# A nanobody against a (2Fe-2S)-binding protein

A surface that mixes charged and greasy side chains sets a binder two tasks: covering the nonpolar groups, and compensating any charges that lose their water in the process. This site on a (2Fe-2S)-binding protein from a Bdellovibrionales bacterium posed that problem, with leucines and a phenylalanine lying among glutamates and an arginine on its strands. Every structure and binding outcome described here was computed, and none was measured.

Target sequence: MSSTVKKPKEKPILFLPQEIEVKADSNSTLLEVALRHRVDLNHSCGGMGSCTTCRVFVLEGIESLGPRSELELERAEERYFADNERLSCQIAALPGLVVRIPSSSTS

Starting nanobody: DVQLQASGGGSVQAGGSLRLSCVASQNISIFDALGWYRQVPGSQRERVALILRSRTLYAGSVEGRFTISRDNAKNSIYLQMNNLKPEDSAVYYCRAETETGYWGQGTQVTVSS

The two are predicted to dock like this:
Amino acid sequence: MSSTVKKPKEKPILFLPQEIEVKADSNSTLLEVALRHRVDLNHSCGGMGSCTTCRVFVLEGIESLGPRSELELERAEERYFADNERLSCQIAALPGLVVRIPSSSTS
Amino acid sequence: DVQLQASGGGSVQAGGSLRLSCVASQNISIFDALGWYRQVPGSQRERVALILRSRTLYAGSVEGRFTISRDNAKNSIYLQMNNLKPEDSAVYYCRAETETGYWGQGTQVTVSS
């Protein structure tokens, strides 16, 4: 199935609190897009920082993400995620997302 | 536990203006984002305008016509809507965001041609 896909203007993704806008890329994860654009989450990231780097609060666009996969759901239940708390490595970098990176390492 | 109370909606002819207000129950300086959203029945809410700590964002359809502002002393945010069009008719909601979002109740804006 081949066709020319129209590419309308798409709303950028907004990362808070840094207030960085990036171009959406539905073929990449949100984490990949964040790292590609040097969205710096904090300097204390390590092995557990993967959880901090991956974990975001979705403030806008959660309806577009669909439900958590079984893997993400298992993590969310283990860690008592809020309903808007998603793993950025498990969700697509869809247009119009507004996400807040947890800021516990920055005062 | 944050309460937001939106007001200022009403009916207006196309080309007219309205000013929406939203009063928060606590200090609005604690939020990373303050915004106005709108919803037409059967559609998802869409962002109209958003004040961040360092910048302000507008939907393309309202840019140049709408102005969002804040008054920290009054714990209030405002939406000045100029040159209104029938497609601006919707229920308008204010929102305040930290790690979660708090919604105000809607205020209806109706623009007749």
């Amino acid at each position: 199935m081949s066709s020319t896909v129209k590419k309308p203007k798409e709303k950028p993704i907004l990362f808070l609190p840094q207030e960085i806008e990036v171009k959406a890329d539905s073929n990449s994860t949100l984490l990949e897009v964040a790292l590609r654009h040097r969205v710096d989450l904090n300097h204390s990231c390590g092995g557990m920082g993967s959880c901090t780097t991956c974990r975001v609060f979705v403030l806008e666009g959660i309806e577009s993400l669909g439900p958590r996969s079984e893997l993400e759901l298992e993590r969310a239940e283990e860690r008592y995620f809020a309903d808007n708390e998603r793993l950025s490595c498990q969700i697509a970098a869809l247009p119009g997302l507004v996400v807040r990176i947890p800021s516990s390492s920055t005062s | 536990d944050v309460q937001l109370q939106a007001s200022g909606g009403g009916s207006v002819q196309a080309g007219g203006s309205l000013r929406l207000s939203c009063v928060a129950s606590q200090n609005i300086s604690i939020f990373d984002a303050l915004g106005w959203y709108r919803q037409v029945p059967g559609s998802q809410r869409e962002r109209v305008a958003l004040i961040l700590r360092s910048r302000t964002l507008y939907a393309g359809s309202v840019e140049g016509r709408f102005t969002i502002s804040r008054d920290n002393a009054k714990n209030s945010i405002y939406l000045q809507m100029n040159n209104l069009k029938p497609e601006d008719s919707a229920v308008y909601y204010c929102r305040a965001e930290t790690e979660t979002g708090y919604w105000g109740q809607g205020t209806q804006v109706t623009v007749s041609s």

Residues are numbered sequentially along each chain, without an antibody numbering scheme.

In the starting model, the nanobody's CDR2 lay against target L14, L16, E19 and E21, while CDR3 met target F57, L59 and N84. CDR1 reached target R100, and framework residues Y37 and R47 held target E60 with a hydrogen bond and a salt bridge, respectively. Each design made one substitution in the running best, initially the starting nanobody, and was compared with it.

## R95K

The nanobody's R95, in CDR3, hydrogen-bonded to the backbone of target L59. Replacing it with lysine was predicted to leave binding about the same, and the running best stood. K95 made the same bond, suggesting that either long, basic donor could serve.

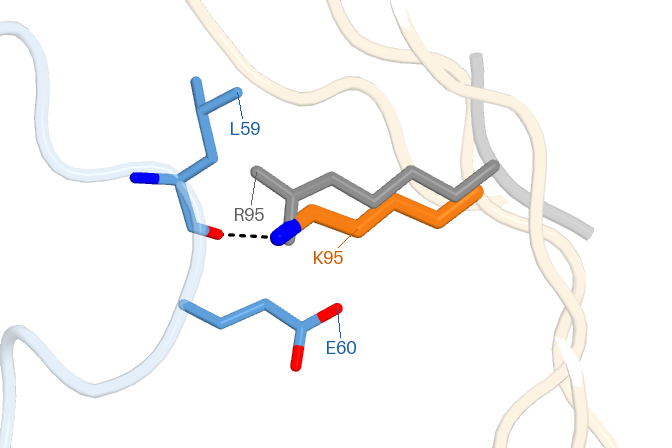
R95K beside target L59 and E60, with the old side chain in gray, the new one in orange and target residues in blue. Throughout, dashed lines are the polar contacts of just the one model drawn; the discussion ignores those that don't recur across predictions.

## D32L

In CDR1, D32 formed a salt bridge with target R100. The leucine variant was a poorer predicted binder and was set aside. It could not be placed on the target with confidence, so its contacts are unknown. Leucine has no way to pair with a guanidinium group, and losing that pairing was the likely cost.

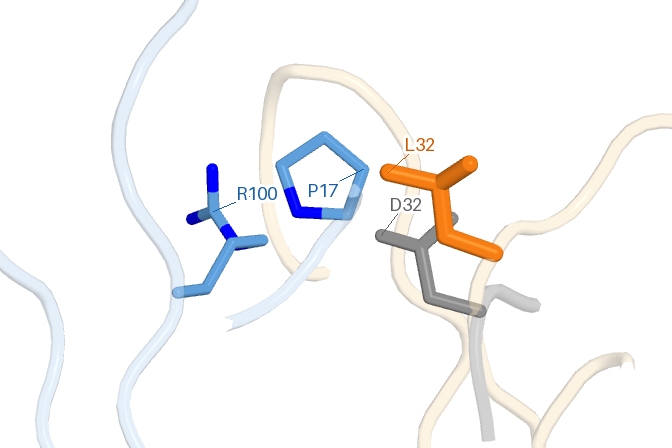
D32L with target P17 and R100.

## S54H

S54, in CDR2, hydrogen-bonded to target E19 through both its backbone and its hydroxyl. Histidine here was predicted to strengthen binding, and this design became the running best.

H54 kept the backbone bond and rested against E19 in place of the hydroxyl bond, while the neighboring nanobody residue R55 gained a backbone hydrogen bond to the same glutamate. A larger side chain may have helped seat the loop along this strand, more than repaying the lost bond.

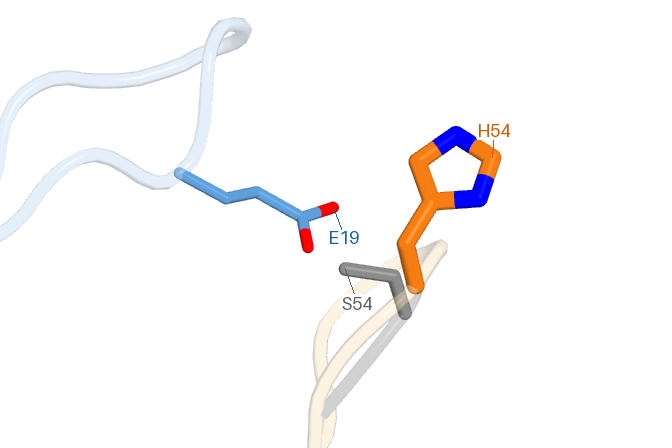
S54H with target E19.

## L57T

The nanobody's L57, also in CDR2, lay against target E21. With threonine in its place, the design ranked far lower and was dropped. No reliable binding mode emerged. A glutamate has nonpolar methylene groups beneath its charge, and the shorter, more polar threonine may have been unable to cover them.

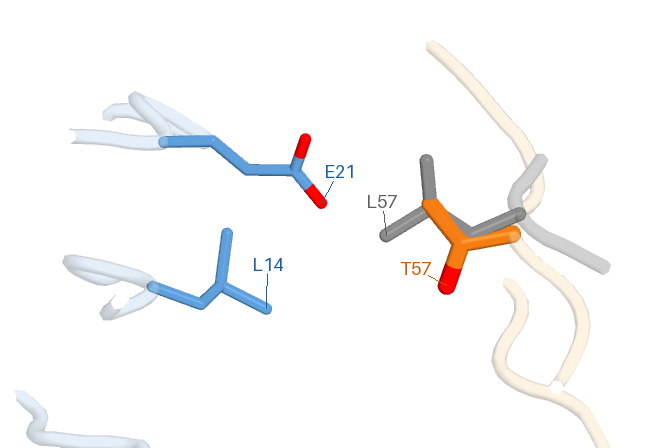
L57T with target L14 and E21.

## L52I

L52 in CDR2 nestled against target L14, L16 and E19. Its isomer isoleucine was expected to reduce affinity sharply, so leucine stayed. The model gave no trustworthy placement for the variant. Since the two residues are about equally large and hydrophobic, shape was the probable cause: isoleucine branches next to the backbone and fills space differently.

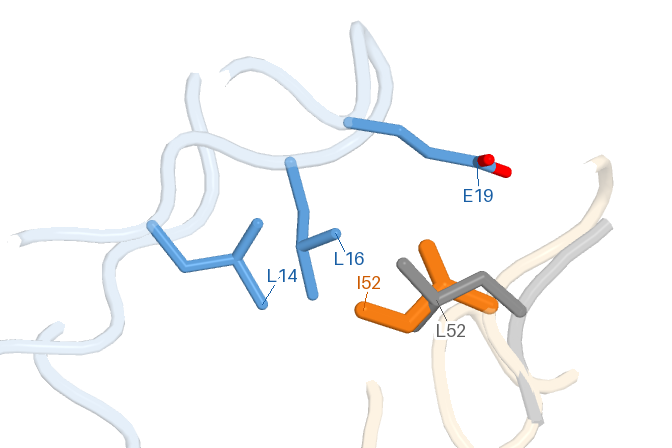
L52I, overlaid on the earlier design's pose, with target L14, L16 and E19.

## L57Y

This design exchanged L57, the nanobody leucine resting on target E21, for tyrosine. It was expected to be a much weaker binder and was not kept. Its position on the target was again uncertain. With both a smaller and a larger residue faring badly, the position probably depended on leucine's particular size and shape.

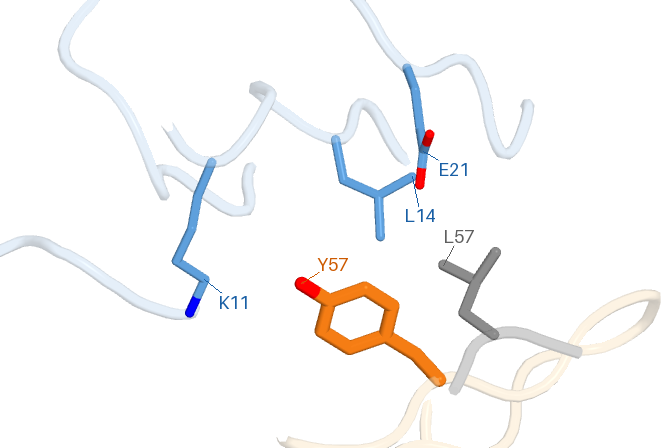
L57Y with target K11, L14 and E21.

## G101P

G101, in CDR3, only grazed target L59. Proline there was predicted to weaken binding greatly, and the running best was unchanged. The complex could not be modelled with confidence, and so marginal a contact does not explain the loss. Glycine allows backbone angles that proline forbids, so the substitution may have distorted CDR3.

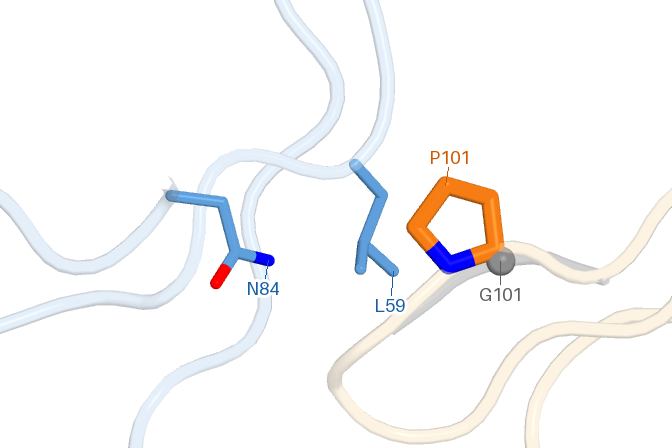
G101P, overlaid on the earlier design's pose, with target L59 and N84.

## R55N

R55, in CDR2, hydrogen-bonded with target E19 and lay along target E21, forming a salt bridge with it. The asparagine variant ranked about level with the running best and was not adopted. N55 gave up E21 but bonded to E19 through both backbone and side chain. The salt bridge apparently contributed little, as is common where water competes for the charges.

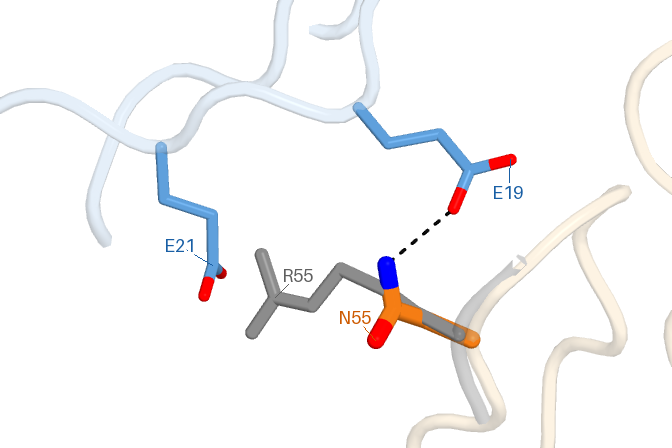
R55N with target E19 and E21.

## E99Y

In CDR3, E99 leaned on target F57 and made a backbone hydrogen bond to target N84. Substituting tyrosine gave a better predicted binder, which took over as the running best.

Y99 preserved both interactions, extended onto target R100 and P102, and hydrogen-bonded to the backbone of target S103. The nanobody's D32 also settled against R100. Phenylalanine, proline and arginine all offer good surfaces for an aromatic ring, so tyrosine probably suited this patch better than a carboxylate, while still offering a polar tip.

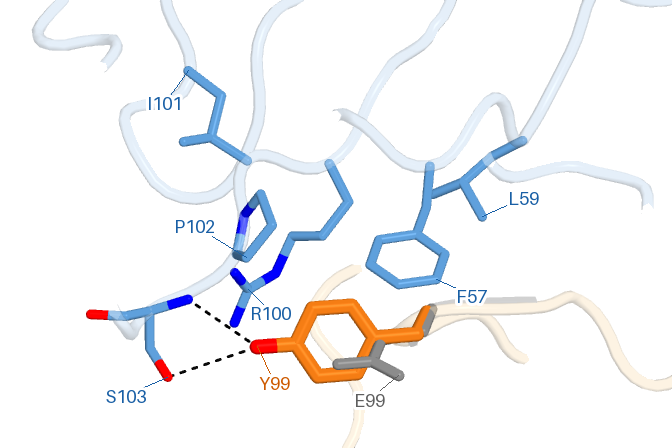
E99Y with target F57, L59, R100, I101, P102 and S103.

## E97L

E97, another CDR3 residue, contacted target L59 and brought its negative charge close to target E60. Leucine was expected to enhance affinity, and it was carried forward alongside H54 and Y99.

L97 still lay against L59, now without an acid facing E60. The gain likely came from relieving that repulsion, from giving the target's leucine a nonpolar partner, or from both.

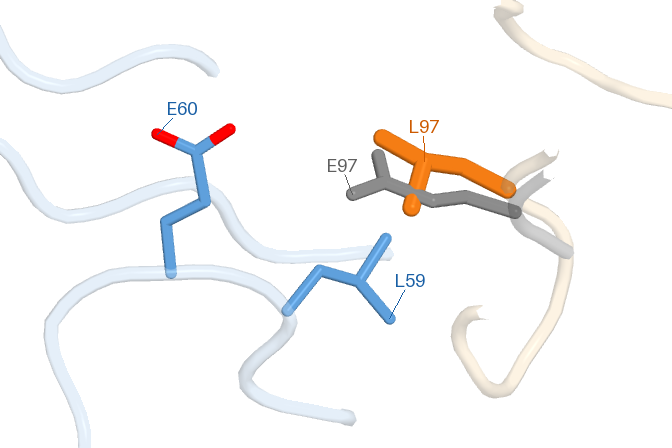
E97L with target L59 and E60.

## T100V

The nanobody's T100, in CDR3, made only glancing contact with target L59 and N84. Valine left the expected affinity essentially unchanged, so threonine remained. V100 was just as peripheral, and the hydroxyl seemed to matter little. A salt bridge appeared between nanobody R95 and target E60, without any evident benefit.

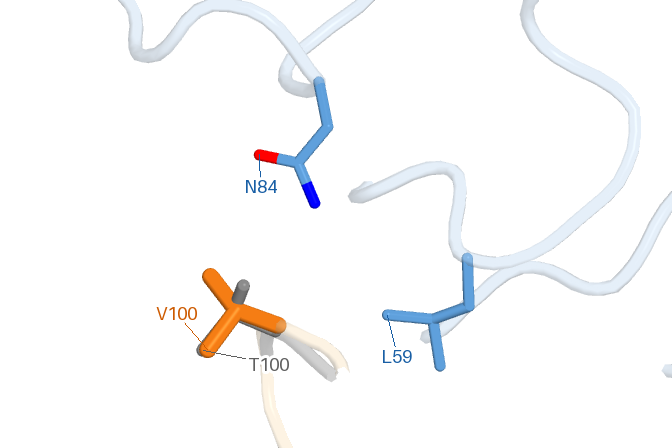
T100V with target L59 and N84.

## H54R

H54, in CDR2, rested on target E19 and bonded to it through the backbone. Arginine made neither a better nor a poorer predicted binder, and histidine was retained. R54 held the backbone bond but traded the packing for a hydrogen bond to the backbone of target Q18. The histidine ring was therefore not essential, and either of these larger side chains seemed to find a useful contact that put it ahead of serine.

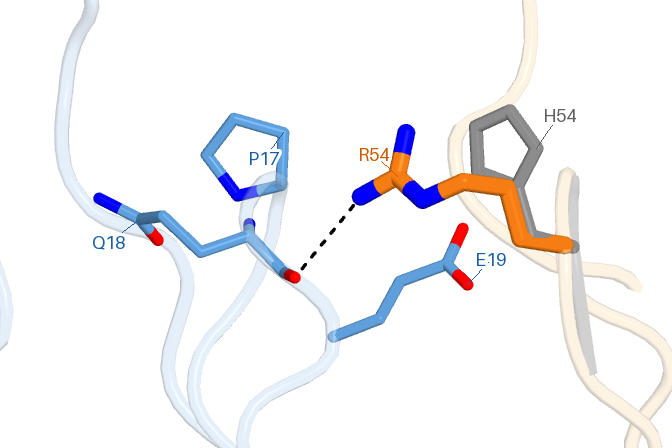
H54R with target P17, Q18 and E19.

## D32P

By now, D32 in CDR1 both lay against target R100 and formed a salt bridge with it. The proline design ranked far lower and was discarded.

P32 touched target P17 instead, and the nanobody's Y99 lost a hydrogen bond that it made to R100 in the running best. Leucine and proline both removed the arginine's acidic partner, which points to that pairing as important. Proline may have added a further penalty by constraining the CDR1 backbone.

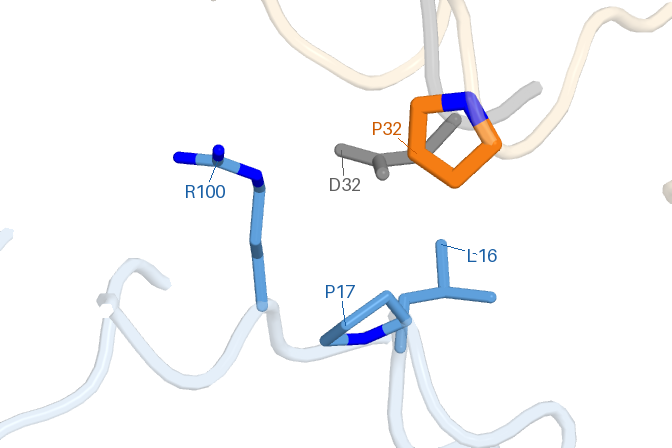
D32P with target L16, P17 and R100.

## T98S

T98, in CDR3, merely brushed target L59 and R100. Trimming it to serine had no appreciable effect on predicted binding, and the running best stood. S98 stayed on the fringe of the interface, where a methyl group presumably counted for little. Elsewhere, nanobody L52 lost its contact with target L16 at no apparent cost.

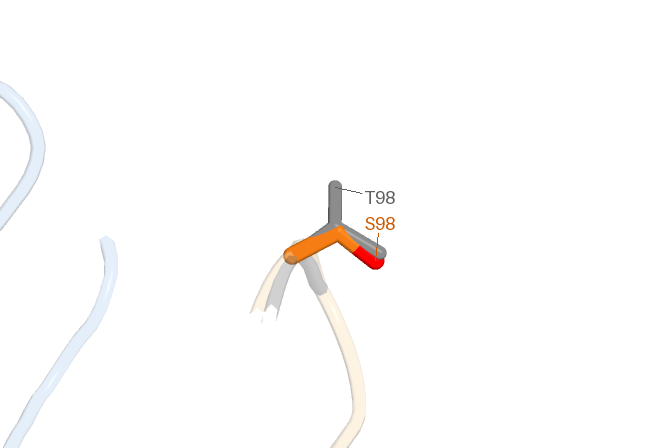
The T98S substitution, with no target residue near enough to be drawn.

## L52S

Serine next replaced L52, the CDR2 residue lying against target L14, L16 and E19. This design was expected to be a weaker binder and was not carried forward.

S52 contacted E19 and hydrogen-bonded to it, and nanobody R55 came to rest on E19 too, but position 52 no longer reached either target leucine. The added polar bond seemingly could not replace the nonpolar contact. Isoleucine had fared worse still, suggesting that ill-fitting bulk was more disruptive here than a gap.

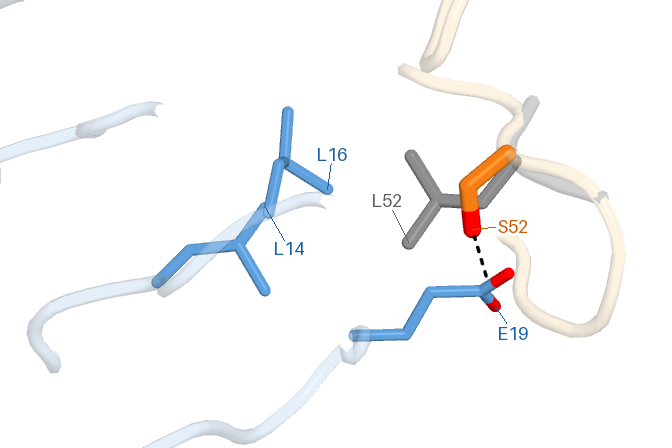
L52S with target L14, L16 and E19.

## R55T

R55, in CDR2, bonded to the backbone of target E19 and paired with target E21. With threonine there, the design ranked about the same, and arginine was kept. T55 scarcely reached E19, while nanobody D32 picked up a contact with target L16. Together with the asparagine result, this suggested that the arginine's many interactions added little overall.

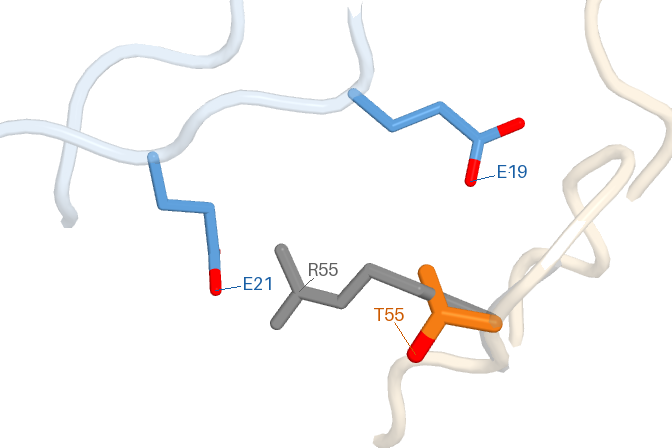
R55T with target E19 and E21.

## L97M

L97, in CDR3, sat against target L59. Methionine was predicted to bind about equally well and did not displace it. M97 covered the same target leucine, and nanobody R55 gained packing against target E19. An uncharged, nonpolar side chain seemed to matter more here than its exact shape.

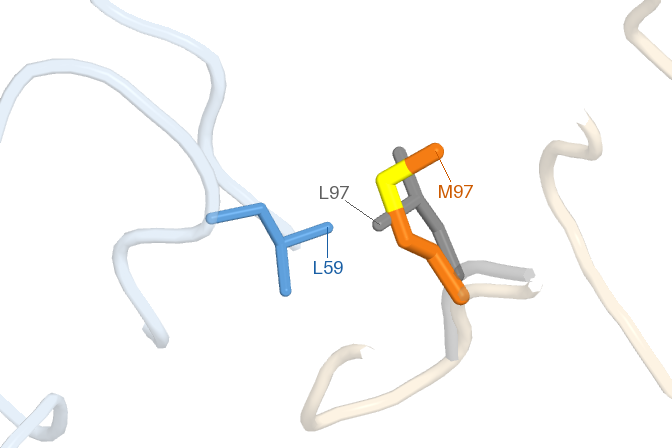
L97M with target L59.

## S54H, E97L and E99Y together

The best design overall carried S54H, E97L and E99Y. It ranked far higher than the starting nanobody, and its interface was predicted with confidence.

Final nanobody: DVQLQASGGGSVQAGGSLRLSCVASQNISIFDALGWYRQVPGSQRERVALILRHRTLYAGSVEGRFTISRDNAKNSIYLQMNNLKPEDSAVYYCRALTYTGYWGQGTQVTVSS

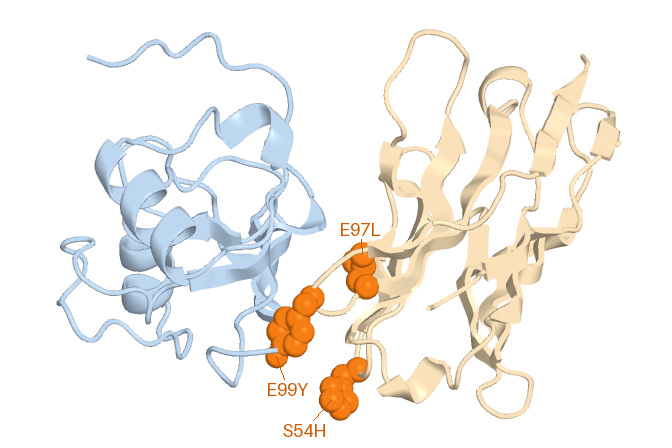
The final complex, with the target in pale blue, the nanobody in pale orange, and the side chains changed by S54H, E97L and E99Y as orange spheres.

## What this target wants from a binder

In CDR2, the predictions favored leucine at binder position 52, against target L14, L16 and E19, and at position 57, against target E21. They also favored backbone hydrogen bonds to E19, with histidine or arginine over serine at position 54. In CDR1, they favored aspartate at position 32, paired with target R100.

In CDR3, the preferred residues were tyrosine at position 99, spanning target F57, R100 and P102, and leucine or methionine at position 97, on target L59. Binder positions 55, 95, 98 and 100 tolerated the substitutions tried. Framework Y37 and R47 held target E60 in both the starting and final models, but their contribution was never tested.

The predictions argued against placing an acid beside target E60, depriving target R100 of its acidic partner, reshaping either CDR2 leucine, or putting proline at binder position 32 or 101.